Client: How does a small protein grip a surface where acids and arginines lie among tyrosine rings? That is the problem posed by this site on a Bacillota gamma-glutamylcyclotransferase.

The target is: MYYIAYGSNLNKEEMRNRCNDAKFVSLARLEDYTLTYRGNPGRAYLTVDKKKGDFVRVAVWDVSESDKKSLDEYEDYPYLYNCFEEKVSLENNKTITGFIYQMYDHFPICKPSDSYMERCKQGYRDMGWDDSILDF

The starting minibinder, of 78 residues, is: PEEDKNLTEEDKAVIAELRALLAEYRDLKKQGDDEKALAVAIKAINLYEGYNGKSEKAHRLFIYLVYFDPILYDIAYN

In silico complex, binder last:
Amino acid sequence: MYYIAYGSNLNKEEMRNRCNDAKFVSLARLEDYTLTYRGNPGRAYLTVDKKKGDFVRVAVWDVSESDKKSLDEYEDYPYLYNCFEEKVSLENNKTITGFIYQMYDHFPICKPSDSYMERCKQGYRDMGWDDSILDF
Amino acid sequence: PEEDKNLTEEDKAVIAELRALLAEYRDLKKQGDDEKALAVAIKAINLYEGYNGKSEKAHRLFIYLVYFDPILYDIAYN
């Protein structure tokens, strides 16, 4: 099953450790969303919010049912993040449908810890992206 | 979210029990059984007050139960 990652699970070492069966499929774009930090002070994390005309850089992983259980546990599903299916766009105009985690919008916009930020920046570098994109 | 390092047996036990209590609380609220749901929440508050560890997971599970109900928040912190 396809998993759409945009945060700490872009970090290849973390994803390998968290999801034993995961295989990288492709880079893609999540259209009409923007990145946001939400949570509580000292405990804020990346999420995606709807924003027409913007996009989020994502990685697609092929994961097992066991990996899905590990992801649900890591994301504190269904309490912190909701989970649903969404479409992402490849360069060749093809789409992939996968599951994505989105934090509930009743969690306020809030800055993450430096440690969490560095984990996500390593994920961006792992995917060949400019990590300064996360400095917002 | 943050992951714990070097979980103790106390940490693991508290995490497991909080997860079970939180799931039970949500099911009772869906059934409209507010009295039993409150009893479950009080068990979780007492469990967490007796918890001496520093697990981030345990803290988050406790927060998911108490911060979204003003009555429970009052009980937990007053």

Consultant: All structures and binding effects here are predictions, and experiments might show otherwise. The binder meets the site with its N-terminal loop and helices 1 and 3. Each mutant is made from, and compared with, the best design so far, the parent.

Client: The binder's loop residue Glu3 pairs with target Arg18 and rests against Tyr74, near the like charge of Glu14. Is Glu3Trp a poorer binder than the parent?

Consultant: Yes, it is predicted to be far poorer, with no reliable bound arrangement. Losing the salt bridge while adding bulk probably outweighs any relief from repulsion.

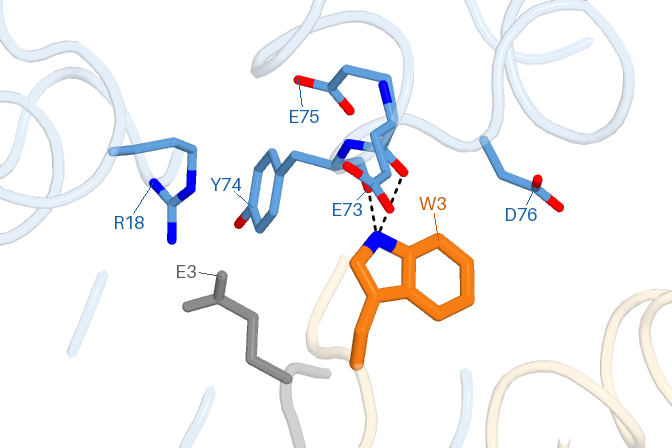
Glu3Trp, old side chain gray and new orange, with target residues including Arg18 and Tyr74 in blue. Each close-up shows one of several predicted models, with close polar atoms joined by dashes; some don't hold up in repeat predictions, and the text doesn't count them.

Client: Arg19, in binder helix 1, forms a salt bridge with target Glu73. Would Arg19Asp, if built, beat the parent?

Consultant: Probably not; they are predicted to be about even, so the parent stays. Asp19 touches and hydrogen-bonds to target Tyr79. Elsewhere, binder Leu61 reaches that ring, while binder Glu2 loses its bridge to target Arg119. Gains and losses may cancel.

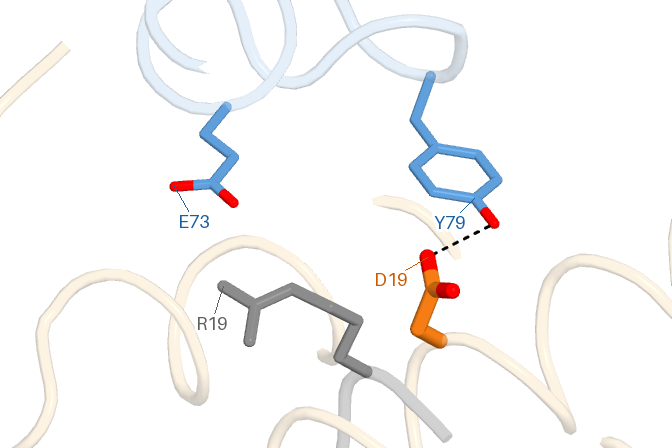
Arg19Asp with target Glu73 and Tyr79.

Client: Lys57, in binder helix 3, bridges target Glu73 and Asp76 and hydrogen-bonds to the Glu73 backbone. Evaluate the effect of Lys57His on affinity.

Consultant: Predicted affinity falls sharply, and the binder's placement becomes uncertain. Histidine, shorter and mostly neutral, probably cannot pair with these acids as lysine does.

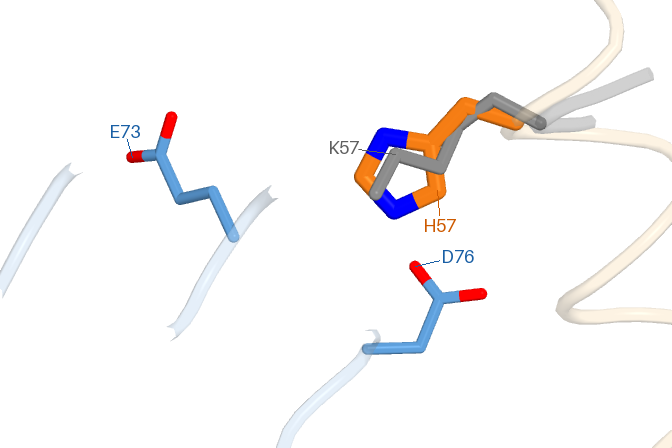
Lys57His with target Glu73 and Asp76.

Client: What's the verdict on Glu3Arg + Arg19Leu, which replaces the partners of target Arg18 and Glu73?

Consultant: Unfavorable: much weaker predicted binding, without a trustworthy structure. Arg3 may repel target Arg18, though the two edits cannot be separated.

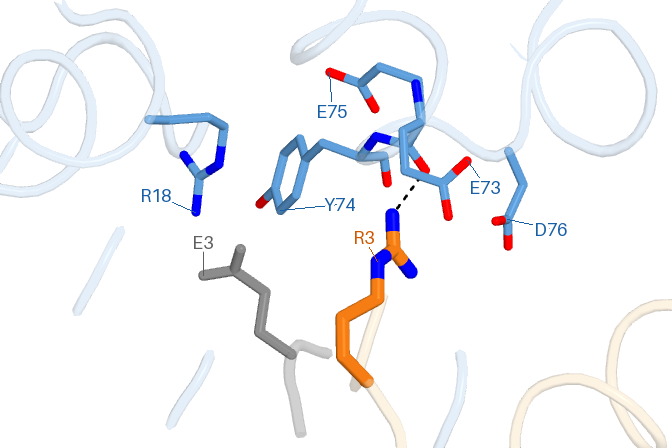
Glu3Arg with target Arg18, Glu73 and Tyr74.

Client: Binder Pro1 nestles among target Tyr45, Tyr74, Glu75, Leu80 and Tyr81, with a backbone hydrogen bond to Tyr74. Is Pro1Leu a poorer binder?

Consultant: Yes, far poorer in the prediction, and its contacts are unclear. Proline's compact, rigid ring may suit this aromatic pocket better than a flexible chain does.

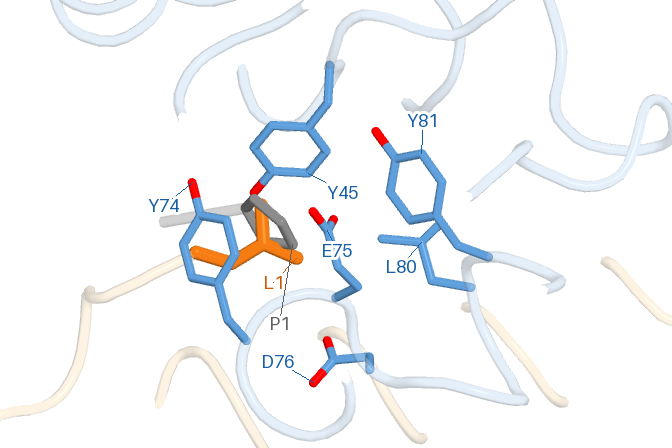
Pro1Leu with target Tyr45, Tyr74, Leu80 and Tyr81.

Client: Binder Glu2 contacts target Tyr45, hydrogen-bonds to Ser113 and pairs with Arg119. Arg60, in binder helix 3, pairs with target Asp76. Would Glu2Leu + Arg60Glu beat the parent?

Consultant: Probably not; it is expected to fall far short. No dependable complex emerges, plausibly because both salt bridges go at once.

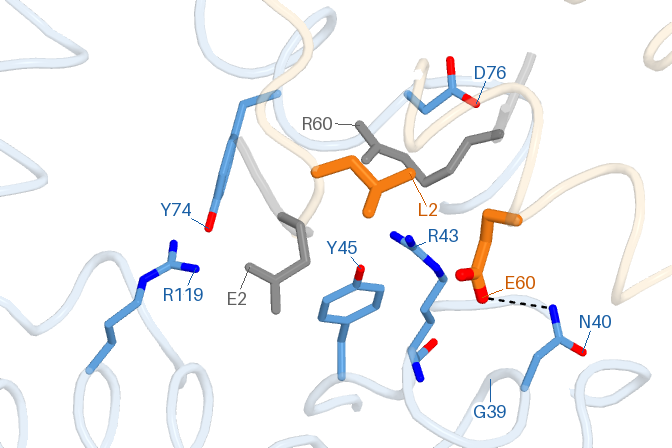
Glu2Leu + Arg60Glu with target Tyr45, Asp76 and Arg119.

Client: Back in the target's tyrosine pocket, how does Pro1His affect affinity?

Consultant: Computed affinity drops steeply, leaving the geometry unresolved. A flat, polar ring is apparently another poor replacement for proline.

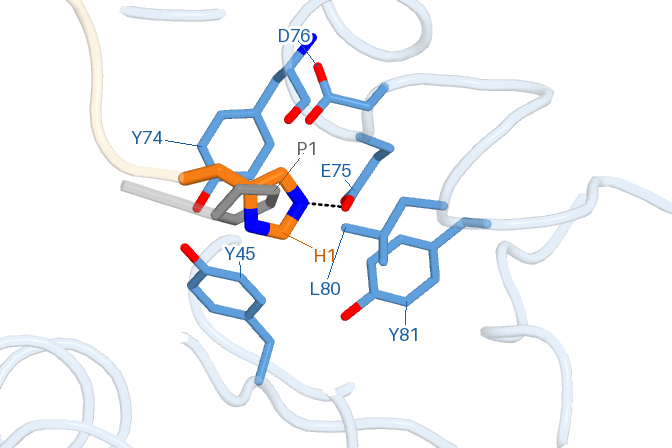
Pro1His with target Tyr45, Tyr74 and Tyr81.

Client: Arg26, in binder helix 1, lies against target Tyr79. What's the verdict on Arg26Val + Arg60Tyr, which also replaces a partner of target Asp76?

Consultant: Unfavorable: weaker modelled binding, with no settled placement. The lost charge pair is a plausible cause, but either edit could contribute.

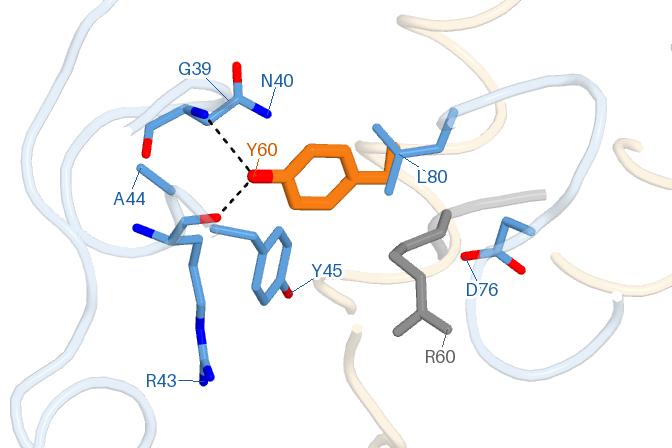
Arg60Tyr with target Tyr45, Asp76 and Leu80.

Client: Binder Ala23, in helix 1, only grazes target Tyr79, while binder Glu2 pairs with target Arg119. Is Glu2Ala + Ala23Trp a poorer binder?

Consultant: Yes, predicted to be much poorer, and its contacts cannot be read. Alanine lacks glutamate's polar group, and tryptophan might crowd the interface.

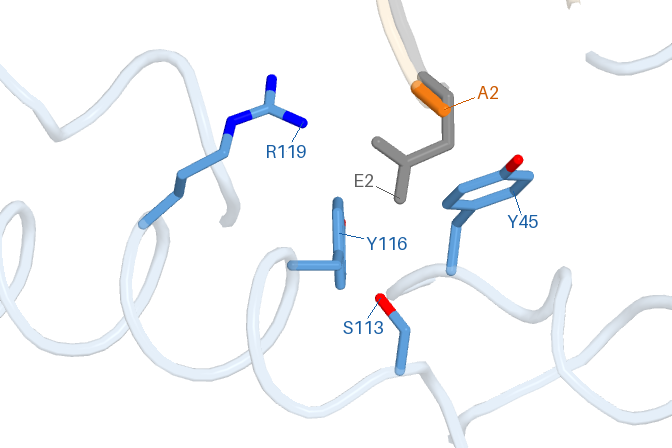
Glu2Ala with target Tyr45, Ser113 and Arg119.

Client: Would Glu2Trp alone, beside target Tyr45 and Arg119, beat the parent?

Consultant: Probably not; it is predicted to fall well short, with no convincing fit. This suggests that an aromatic ring cannot stand in for the acid.

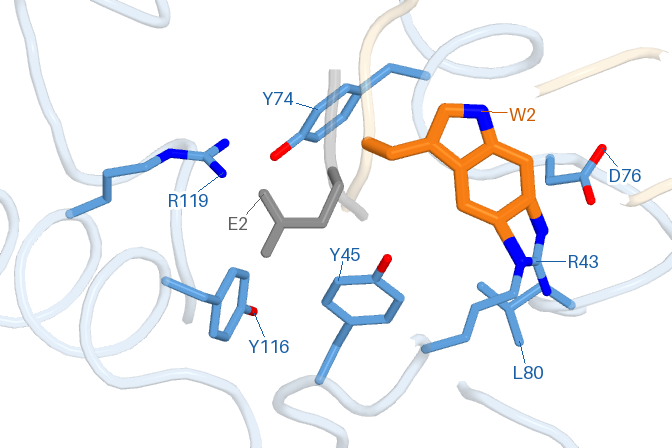
Glu2Trp with target Tyr45, Tyr116 and Arg119.

Client: Evaluate Arg60Glu by itself, at the salt bridge to target Asp76.

Consultant: Predicted affinity decreases greatly. The structure is uncertain, but an acid facing an acid likely turns attraction into repulsion.

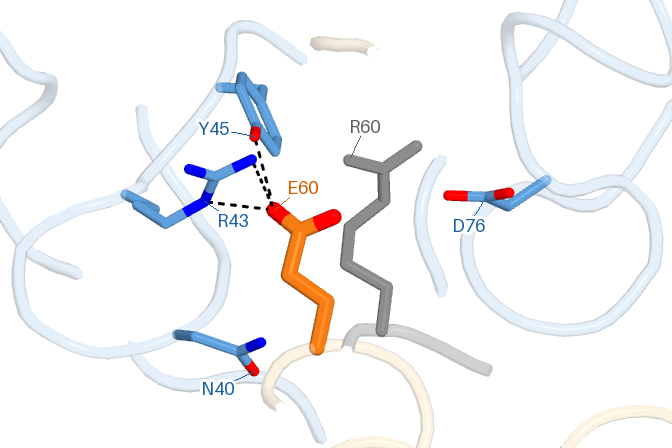
Arg60Glu with target Arg43, Tyr45 and Asp76.

Client: Glu56, in binder helix 3, pairs with target Arg43. What's the verdict on Glu56Trp?

Consultant: Unfavorable: weaker computed binding, and no firm view of the contacts. Tryptophan can stack on arginine, but here that seems no substitute for an opposite charge.

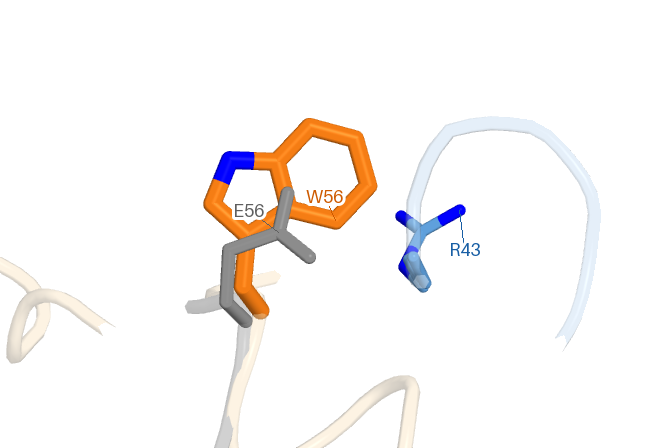
Glu56Trp, laid onto the parent's pose, with target Arg43.

Client: Glu3Ala shortens the binder side chain that meets target Arg18 and Tyr74. Is this mutant a poorer binder?

Consultant: Yes, it is predicted to be poorer, and its position on the target is in doubt. Alanine adds no bulk, so the glutamate's own contacts probably matter.

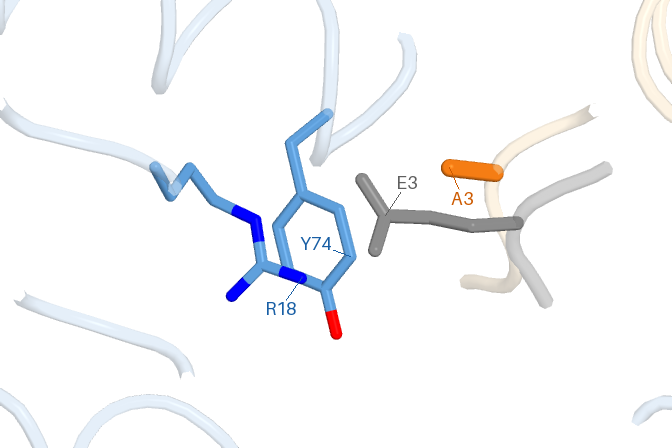
Glu3Ala with target Arg18 and Tyr74.

Client: Tyr64, in binder helix 3, hydrogen-bonds to target Asp76 and presses against it, Tyr79 and Leu80. Would Tyr64Ala beat the parent?

Consultant: Most likely, yes; it is predicted to bind far better, and becomes the parent. Ala64 still touches target Tyr79. Binder Arg26, His59 and Arg60 gain contacts with target Pro78, Asn40 and Tyr45, respectively, while binder Phe68 eases off target His106. Despite its own contacts, the tyrosine may keep its neighbours from settling in.

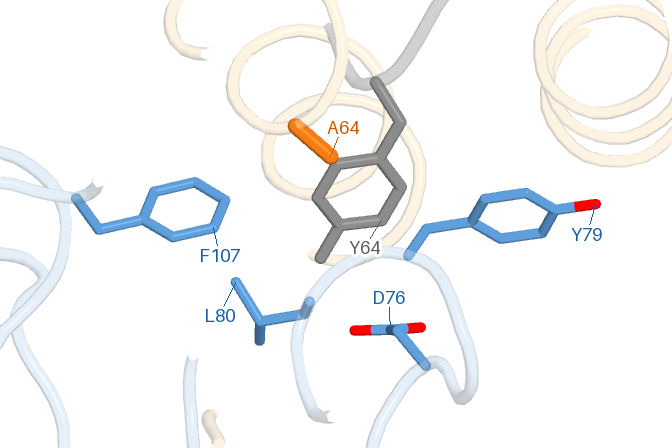
Tyr64Ala with target Asp76, Tyr79 and Leu80.

Client: In this parent, binder Arg19 still pairs with target Glu73. Evaluate the effect of Arg19His on affinity.

Consultant: Predicted affinity increases, and the edit is carried forward with Tyr64Ala. His19 gives up the salt bridge and leans on target Tyr79, while binder Arg26 loses its hold on target Pro78. Aspartate at position 19 also reaches Tyr79, without a gain in the earlier parent, so the bridge looks dispensable and ring against ring may be the better match.

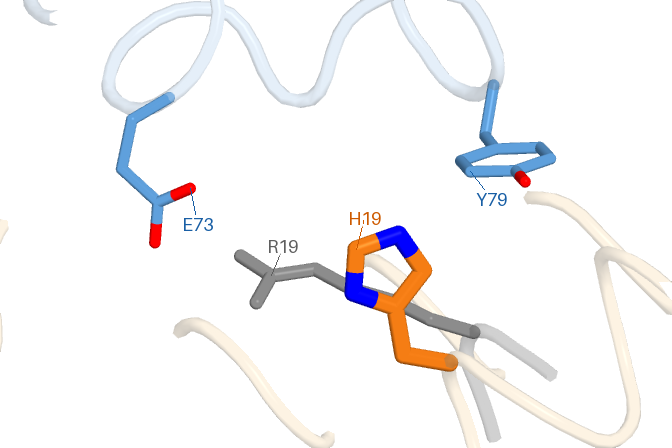
Arg19His with target Glu73 and Tyr79.

Client: Binder Pro1 now sits among target Tyr45, Tyr74, Glu75 and Tyr81, with backbone hydrogen bonds to Tyr74 and Arg119. What's the verdict on Pro1Leu in this parent?

Consultant: Unfavorable: far weaker predicted binding, so proline stays. Leu1 keeps those hydrogen bonds and trades target Tyr81 for Leu80, and binder Glu2 gains a hydrogen bond to target Ser113. Such modest shifts hardly explain so large a drop; proline's rigidity may be what is missing.

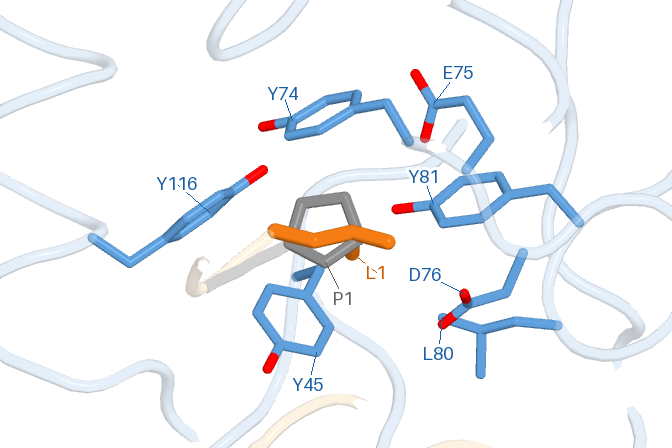
Pro1Leu with target Tyr45, Tyr74, Glu75, Leu80 and Tyr81.

Client: Binder Arg26 rests on target Tyr79, and Phe68, in binder helix 3, just brushes target His106. Is Arg26Phe + Phe68Ser a poorer binder?

Consultant: No, it is predicted to be a better one, and both edits are kept. Phe26 lies against target Tyr79, Ser68 remains at the fringe of target His106, and binder Lys57 loses its salt bridge to target Glu73. Phenylalanine may suit the tyrosine ring, and serine removes a little-used hydrophobic group, but neither edit can be credited alone.

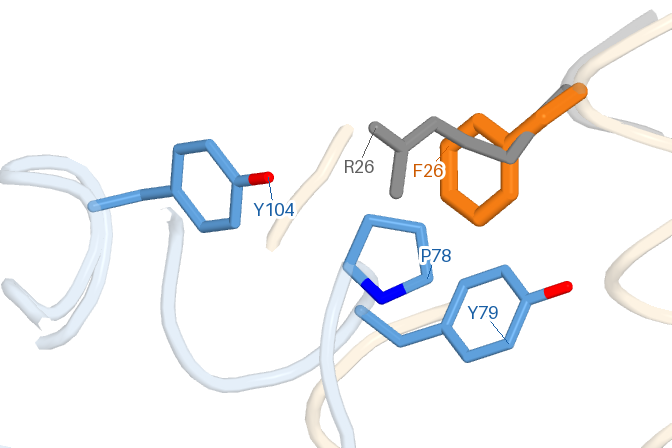
Arg26Phe with target Pro78, Tyr79 and Tyr104.

Client: Which design ranks best overall?

Consultant: The one carrying Arg19His + Arg26Phe + Tyr64Ala + Phe68Ser. It is predicted to bind far better than the start, with a confidently modelled interface.

Its sequence is: PEEDKNLTEEDKAVIAELHALLAEYFDLKKQGDDEKALAVAIKAINLYEGYNGKSEKAHRLFIALVYSDPILYDIAYN

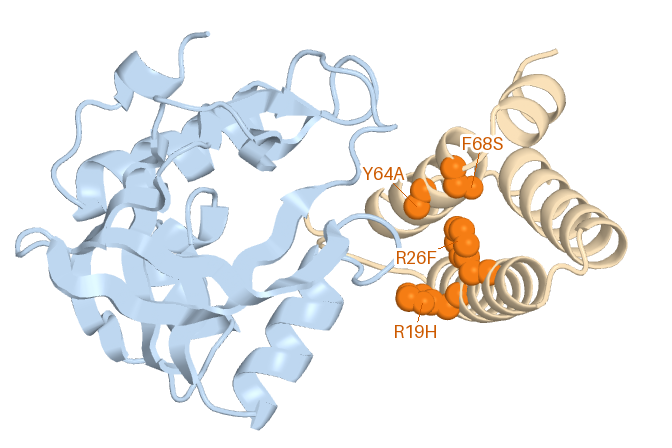
The whole final complex, target pale blue and binder pale orange, with side chains that differ from the start as orange spheres.

Client: So what does this target want from a binder?

Consultant: In the binder's loop, the predictions favor proline at position 1 for the tyrosine pocket, then glutamates at 2 and 3 facing target Arg119 and Arg18. In binder helix 3, they favor an acid at 56 for target Arg43, and long, positive side chains at 57 and 60 for target Asp76. Around target Tyr79, they favor a small residue at binder position 64, histidine at 19 and possibly phenylalanine at 26, which is seen only alongside serine at 68.

They argue against replacing Pro1, neutralizing or reversing those loop and helix 3 charges, and keeping a bulky tyrosine at 64, however good its own contacts look.